# Reading an antibody interface with YfcL, mutation by mutation

A histidine stands out from a helix of YfcL, a protein from Alteromonadaceae, with glycines beside it and hydrophobic and charged side chains farther along. What should an antibody Fv offer such a surface? All structures and binding outcomes here are computed, not measured.

Target sequence: MMMNFEQYCAAIEAAFDATVEQGSDDELFMAGYLHGHFSLVVARCELDASLTITALQSAMQESLQQAFEKGELDGDDQQQVQRFWLGLQPA

Starting antibody: VH: QVQLQESGPGLVKPSETLSLTCTVSGGSIRGFSWSWVRQPPGKGLEWIGYISFGRTTDYNPSLKSRLTISVDMSKSQFSLTLSSATAADTAVYYCARGIVPFIPHGLAYWGQGTLVTVSS VL: DIVMTQSPLSLPVTPGEPASISCRSSQSLLVSLGLNYLAWYLQKPGQSPQLLIYLGFKRASGVPDRFSGSGSGTDFTLKISRVEAEDVGVYYCMQSLQAPFTFGQGTRLEIK

Predicted structure:
């Protein structure tokens, strides 16, 4: 079943909520970091009227890569954050 | 729907500690940043500080030496203490939560506010 | 501290007319992706503040589309396309770029 942009974002928000309820402290840190990026990326997609899952995924990856290049996280944290982001997205 | 309610004494004597509690219902306290904001009668809004999920506090520098914000996960409460109260601390105190878990870029949920008067 | 300056401080309006409130910050509120950490609140008489706009432009849930936010960097505007009686109150802008988060001094909107 194909989701539209709004449904996809709602599913990701539900996954953030589940992490708040059930996640470890490490997962909570990763969720908070990712939610900050996600909220800005969604707002940018809205401003650009680029309301597609592909635009969301591409902008999110670009946002994370730029933050990693600035040295915000060490290599192990970068890998964990990337893996966690993939897991937050609907299949 | 998440709801916030401030509680605590309405009257505090000078030099004593002002203490308030915010009770959170209809949602999880875990994983969010929780803010205190105050408003002296007839005046504007002043941000006091917040406590981030699983992290340190961030305080208004003008209050930092007297201020403690803490959270009690088991009671779904977060608290404010402000030591050495003066008349300048008389205000309506609000607790608030941001839209997103990590940083409170917009305070979307507010308590009703509670007036605290500092007077002899 | 980032100083937030609002104008006008008092804004009498006739119902059905547009209204515009300006907010200027002492330093840029621009963050990544061309967004700004600027919010607008309305405090109706006797009530808690309510969030209208965040990220400079985005309406909070349940806020009517007659409210809009614009601007970037240091200059921001809240517009009400057609003022209604329930819009009466004090409007505040707030920056959340860095602690201490700071509010403008408020703009009192009144029906004339």
């Amino acid at each position: 079943m194909m989701m539209n942009f709004e449904q996809y974002c709602a599913a990701i928000e539900a996954a953030f909520d589940a992490t708040v309820e059930q996640g470890s402290d490490d997962e909570l840190f990763m969720a908070g970091y990712l939610h900050g990026h996600f909220s800005l990326v969604v707002a940018r997609c809205e401003l650009d009227a680029s309301l597609t899952i592909t635009a969301l995924q591409s902008a999110m990856q670009e946002s994370l890569q730029q933050a990693f290049e600035k040295g915000e996280l060490d290599g192990d944290d970068q890998q964990q954050v990337q893996r966690f982001w993939l897991g937050l997205q609907p299949a | 729907q998440v709801q916030l309610q401030e509680s605590g004494p309405g009257l505090v004597k000078p030099s004593e500690t002002l203490s308030l509690t915010c009770t959170v219902s209809g949602g999880s306290i875990r994983g969010f940043s929780w803010s205190w904001v105050r408003q002296p009668p007839g005046k504007g809004l002043e941000w006091i500080g917040y406590i981030s999920f699983g992290r340190t506090t961030d305080y208004n520098p003008s209050l930092k030496s007297r201020l403690t914000i803490s959270v009690d996960m088991s009671k779904s409460q977060f608290s404010l203490t402000l030591s050495s109260a003066t008349a300048a601390d008389t205000a309506v105190y609000y607790c608030a939560r941001g839209i997103v878990p990590f940083i409170p870029h917009g305070l979307a949920y507010w308590g009703q506010g509670t007036l605290v008067t500092v007077s002899s | 501290d980032i100083v937030m300056t609002q104008s006008p401080l008092s804004l009498p309006v006739t119902p059905g007319e547009p209204a515009s409130i300006s907010c200027r910050s002492s330093q840029s509120l621009l963050v990544s992706l061309g967004l700004n950490y600027l919010a607008w609140y309305l405090q109706k008489p006797g009530q808690s503040p309510q969030l209208l706009i965040y990220l400079g432009f985005k309406r909070a849930s349940g806020v009517p589309d007659r409210f809009s936010g614009s601007g970037s960097g240091t200059d921001f505007t809240l517009k009400i396309s057609r003022v209604e009686a329930e819009d009466v109150g004090v409007y505040y802008c707030m920056q959340s770029l860095q602690a201490p988060f700071t509010f403008g001094q408020g703009t009192r909107l009144e029906i004339k």

Antibody residues are marked VH or VL and numbered sequentially along each chain; unmarked residues belong to the target. Each variant is built on, and compared with, the best design so far, called the parent sequence.

## 1. VH G31F + VL K58M

VH G31, in CDR-H1, only grazes V20 and L28, while VL K58, in CDR-L2, forms a salt bridge with E46. Is a variant with phenylalanine and methionine in their places predicted to be the better binder?

No, it is predicted to be worse. The phenylalanine packs against V20, A31 and G32, and the methionine against A43 and E46. VH F53 gains F29, but VH R30 loses its hydrogen bond to the V20 backbone and VL L33 loses V41. The lost polar interactions may outweigh the new packing, though neither mutation can be blamed alone.

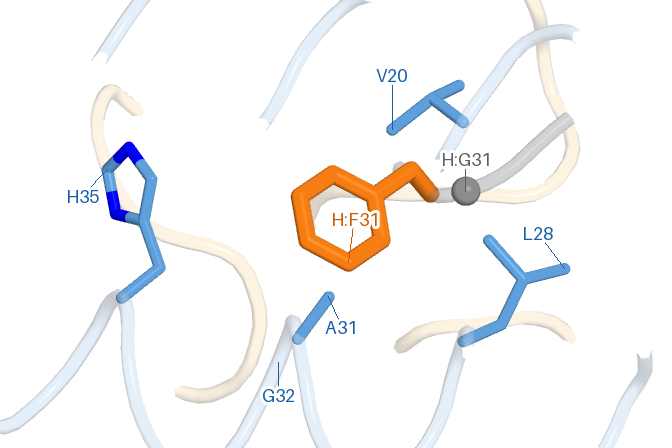
VH G31F near V20, A31 and G32, with the old side chain gray, the new one orange and target residues blue. Each close-up shows one of several predicted models, with close polar atoms joined by dashes; the text counts only contacts that most of the models share.

## 2. VL Y37W + VL K58M

VL Y37, in CDR-L1, lightly brushes L40, and VL K58 pairs with E46. What's the verdict on combining tryptophan at the first position with methionine at the second?

Unfavorable, with far weaker predicted binding. The tryptophan rests on L40, and the methionine again lies against A43 and E46. Both variants so far give up the salt bridge, making it a likely cause, although the bulky indole may add its own cost.

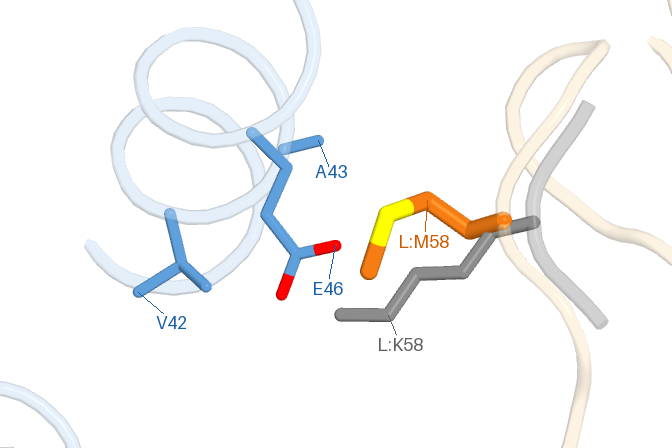
VL K58M beside V42, A43 and E46.

## 3. VL L55M

VL L55, in CDR-L2, sits against L40. Relative to the parent sequence, would methionine be expected to raise or lower binding?

Lower it, most likely. The methionine reaches both S39 and L40, and VL Y37 now settles on L40 too, so the contacts do not explain the decline. Holding a more flexible side chain in place may be costly.

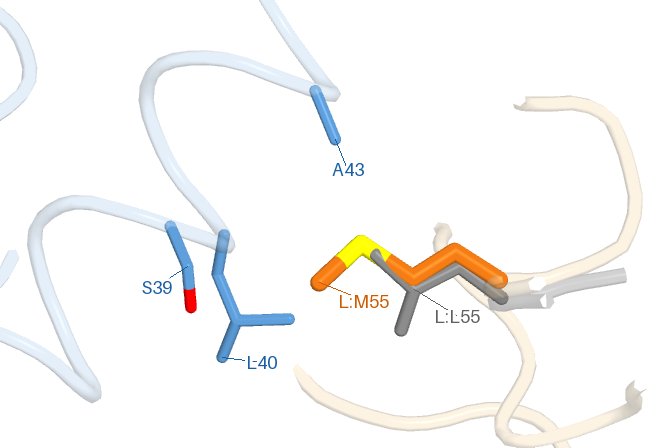
VL L55M with S39, L40 and A43.

## 4. VL Y37L

Return to VL Y37 and its glancing contact with L40. Is the leucine variant predicted to bind better?

No, it is predicted to be comparable, and the starting design remains the parent sequence. Leucine makes no lasting contact with the target, which suggests that the tyrosine ring contributes little in this setting.

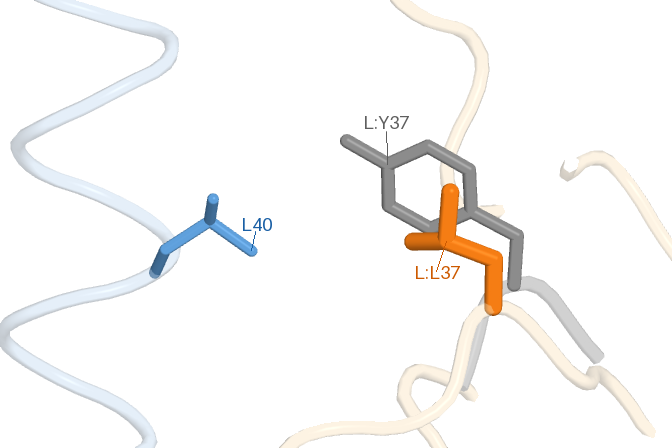
VL Y37L shown with L40.

## 5. VL S32D

VL S32, also in CDR-L1, only skims L40. What's the verdict on an aspartate here?

Favorable: predicted binding improves, and VL S32D joins the parent sequence. The aspartate forms a salt bridge with K70. The likely benefit is that a nearly idle position gains an oppositely charged partner while giving up very little.

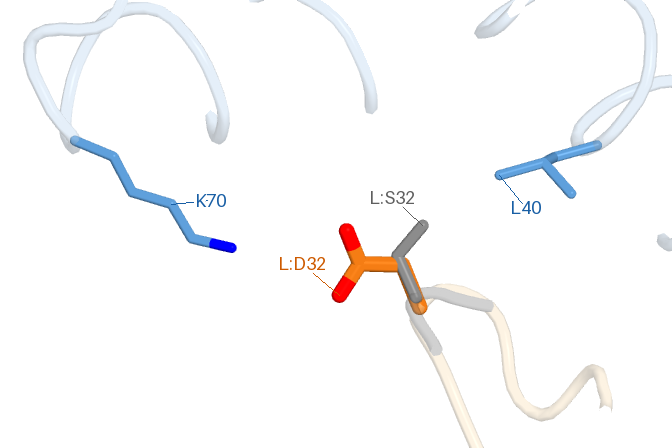
VL S32D with L40 and K70.

## 6. VL G34S + VL F57D

VL G34, in CDR-L1, hardly meets R44, whereas VL F57, in CDR-L2, lies on A43 and L47. Would serine and aspartate, respectively, be expected to raise or lower binding?

Lower it, most likely, and by a lot. The variant cannot be placed reliably on the target, so its contacts are unknown. Putting a carboxylate where a ring covers hydrophobic side chains is plausibly costly, and replacing glycine could also strain the loop.

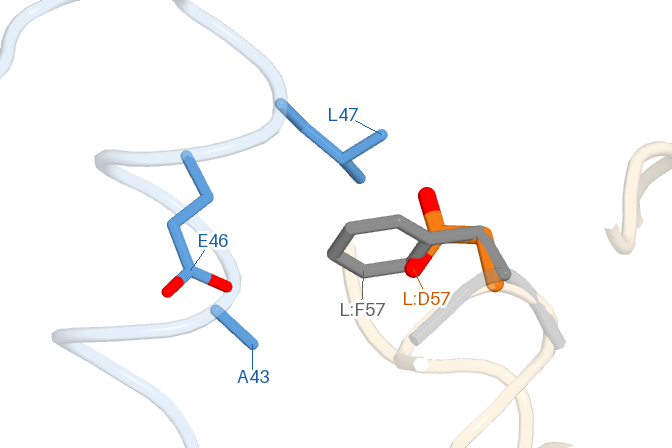
VL F57D near A43, E46 and L47, with the variant laid onto the earlier design's pose.

## 7. VH P101H

In the current parent sequence, VH P101 of CDR-H3 rests against G32 and the site's histidine, H35. Is VH P101H predicted to be the better binder?

No, the prediction is about the same, so proline stays. The new histidine hydrogen-bonds to D17, packs against V20 and H35, and bonds to H35 through its backbone. These hydrogen bonds may merely repay the cost of taking polar groups out of water.

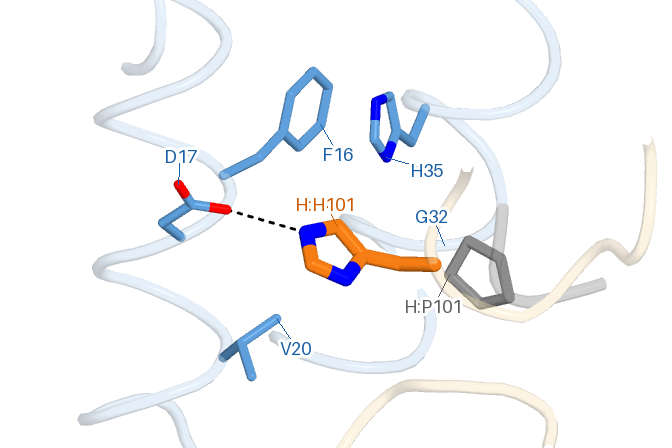
VH P101H among D17, V20, G32 and H35.

## 8. VL K58H

VL K58 still holds its salt bridge with E46. What's the verdict on changing only this residue, to histidine?

Unfavorable, with much weaker binding predicted. Histidine touches A43 and E46 and even hydrogen-bonds to the glutamate, but it is shorter than lysine and mostly uncharged at neutral pH. Taken with the methionine variants, this suggests that E46 needs a positive partner.

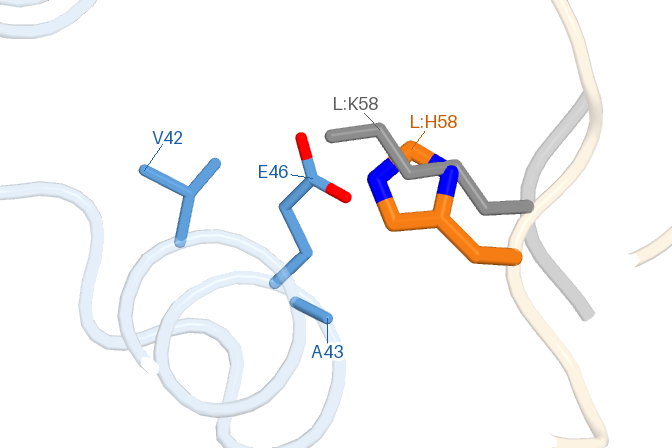
VL K58H next to V42, A43 and E46.

## 9. VH P101Y

Consider VH P101 again, lying against G32 and H35. Would the larger tyrosine be expected to raise or lower binding?

Neither; it would likely leave binding about unchanged, and the parent sequence stands. Tyrosine hydrogen-bonds to D17 and the F16 backbone, and contacts F16, V20, G32 and H35. As with histidine, extra contacts bring no clear gain, perhaps because desolvation and the loss of proline's rigidity offset them.

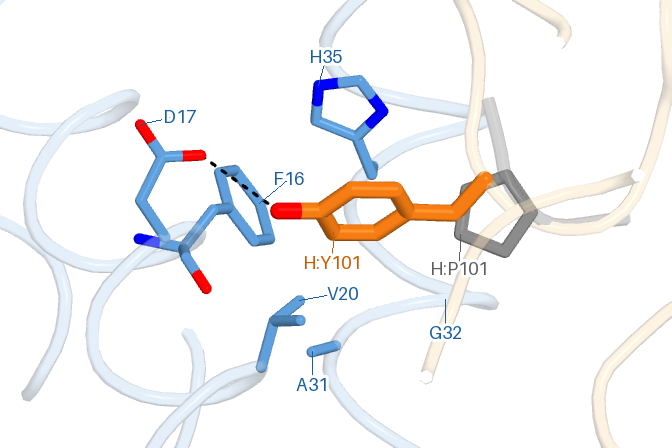
VH P101Y among F16, D17, V20, G32 and H35.

## 10. VL L35I

VL L35, in CDR-L1, leans on L40 and A43. Is the variant with its isomer, isoleucine, predicted to be the better binder?

Yes, it is predicted to be better, and VL L35I is carried forward. Isoleucine keeps both partners, while L40 gains contact with VL V31 and loses it with VL L55. Branching closer to the backbone may seat the loop more snugly, although the contacts alone do not settle the reason.

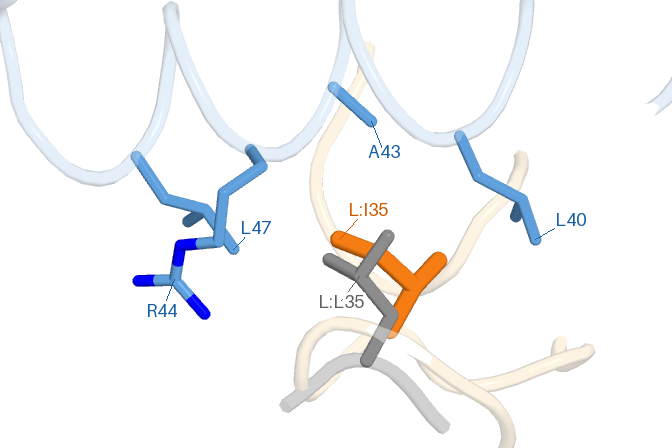
VL L35I with L40, A43, R44 and L47.

## 11. VH S28G + VH F102W

VH S28, in CDR-H1, just brushes V20 and E21. VH F102, in CDR-H3, now nestles among V20, L28, A31, G32 and H35. What's the verdict on trimming the first to glycine and enlarging the second to tryptophan?

Unfavorable: modelled binding weakens. Tryptophan meets the same residues as phenylalanine, glycine has no stable contact, and VH R30 loses its bond to the V20 backbone. A looser CDR-H1 or a crowded ring could be responsible; this variant cannot separate them.

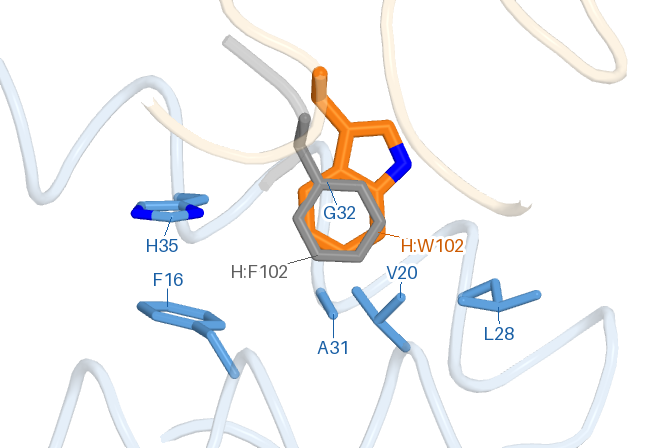
VH F102W among V20, L28, A31, G32 and H35.

## 12. VH P101V + VL L33Y

VH P101 now touches V20 and bonds to H35 through its backbone. VL L33, in CDR-L1, covers L40, V41 and R44, with its backbone hydrogen-bonded to R44. Would valine and tyrosine, respectively, be expected to raise or lower binding?

Lower it sharply, most likely. Valine contacts G32, while tyrosine meets L40, R44 and S63 and hydrogen-bonds to that serine. Both backbone bonds disappear, as do the contacts of VH V100 with H35 and VL V31 with L40. Both loops may have shifted, with either mutation a possible cause.

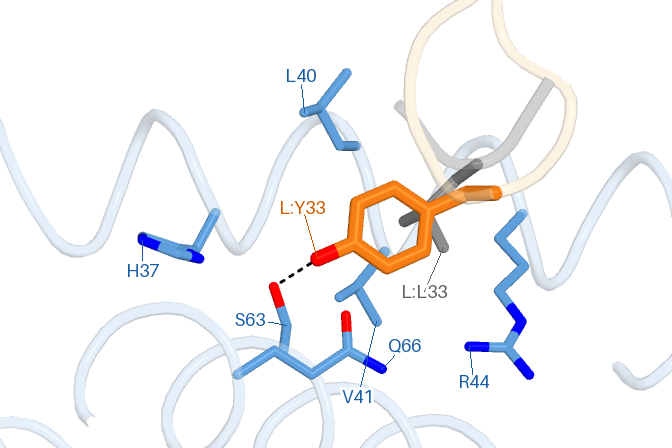
VL L33Y near L40, V41, R44 and S63.

## 13. VL F57V + VL K58Y

VL F57 spreads across A43, E46 and L47, beside the salt bridge from VL K58 to E46. Is a valine and tyrosine pair predicted to bind better?

No, it is predicted to be far worse. No dependable model of the complex emerges, so there are no new contacts to describe. Removing the phenyl ring and the charge together probably costs CDR-L2 its hold on the helix.

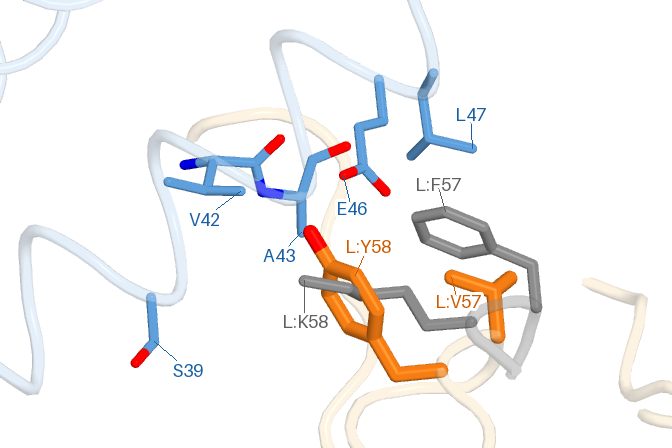
VL F57V + VL K58Y with A43, E46 and L47.

## 14. VL L33W + VL G34D

VL L33 lies over L40, V41 and R44 and has its backbone bond to R44, which VL G34 scarcely reaches. What's the verdict on tryptophan followed by aspartate?

Favorable: computed binding improves, and both mutations enter the parent sequence. Tryptophan leaves L40 but keeps V41, R44 and the backbone bond, extends to A59, E62 and S63, and hydrogen-bonds to S63. The aspartate's backbone also bonds to R44, and VL I35 gains contact with that arginine.

The indole may help by spanning two helices, and a negative charge may suit the surroundings of R44, although no salt bridge appears. Neither mutation is tested alone. Tyrosine also reaches S63 in variant 12, so that bond by itself is no guarantee.

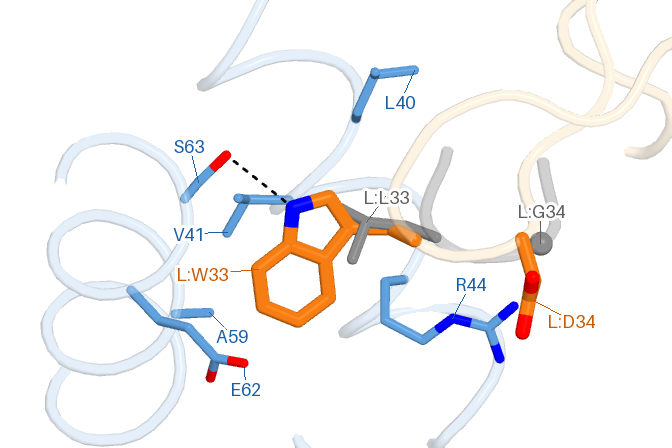
VL L33W + VL G34D with V41, R44, A59, E62 and S63.

## 15. VL Y37M + VL K58H

In this parent sequence, VL Y37 rests on L40 and VL K58 remains paired with E46. Would methionine and histidine, respectively, be expected to raise or lower binding?

Lower it greatly, most likely. Methionine finds no steady partner and histidine offers E46 a hydrogen bond in place of the salt bridge, while VH F53 picks up L28. Since VL K58H alone causes a large predicted drop, the missing charge is the likeliest explanation.

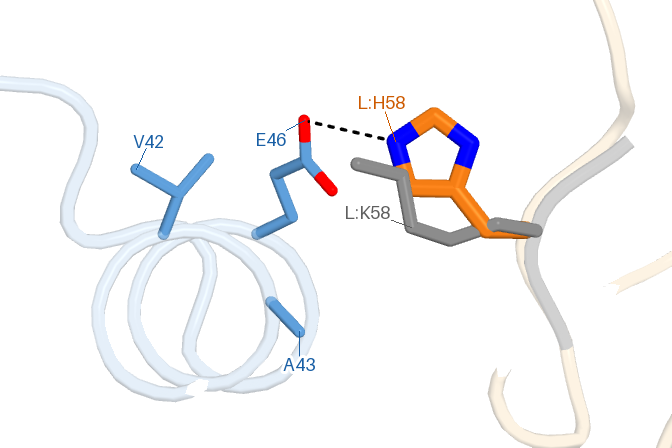
VL K58H shown with V42, A43 and E46.

## What does YfcL want from a binder?

The best design is variant 14, which carries VL S32D + L33W + G34D + L35I, all in CDR-L1. It is predicted to bind far better than the starting antibody, and its interface is modelled with confidence.

Final antibody: VH: QVQLQESGPGLVKPSETLSLTCTVSGGSIRGFSWSWVRQPPGKGLEWIGYISFGRTTDYNPSLKSRLTISVDMSKSQFSLTLSSATAADTAVYYCARGIVPFIPHGLAYWGQGTLVTVSS VL: DIVMTQSPLSLPVTPGEPASISCRSSQSLLVDWDINYLAWYLQKPGQSPQLLIYLGFKRASGVPDRFSGSGSGTDFTLKISRVEAEDVGVYYCMQSLQAPFTFGQGTRLEIK

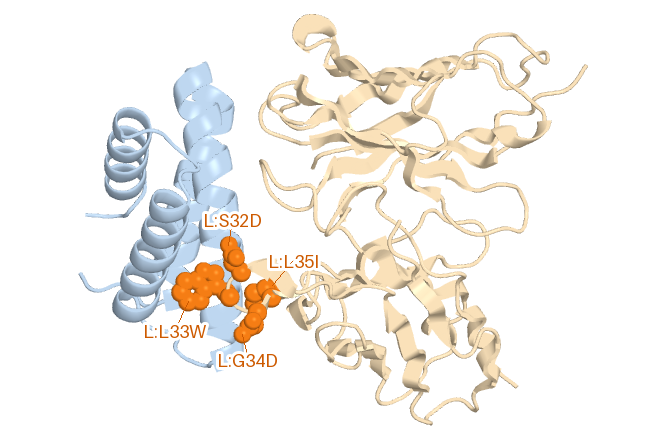
The final complex, with the target pale blue, the antibody pale orange and side chains that differ from the start as orange spheres.

Around H35, the predictions favor keeping the existing hydrophobic packing. VH F102 lies over A31 and G32, whose small size leaves room for a ring, VH F53 also meets G32, and VH V100 and VH I103 contact the histidine. VH R30 bonds to the backbone of V20 and G23. At VH position 101, histidine and tyrosine are tolerated but offer no advantage over proline.

Around L40 and R44, they favor isoleucine at VL position 35 and the combination of tryptophan and aspartate at VL positions 33 and 34, with backbone bonds to R44. Aspartate is also favored at VL position 32, though the K70 salt bridge it makes on introduction is not among the final model's contacts. VL position 55 prefers leucine to methionine.

Toward the end of that helix, they favor lysine at VL position 58 opposite E46, and probably an aromatic ring at VL position 57 over A43 and L47, though that ring is only changed alongside other mutations. Above all, the predictions argue against trading the E46 salt bridge or established backbone hydrogen bonds for extra packing.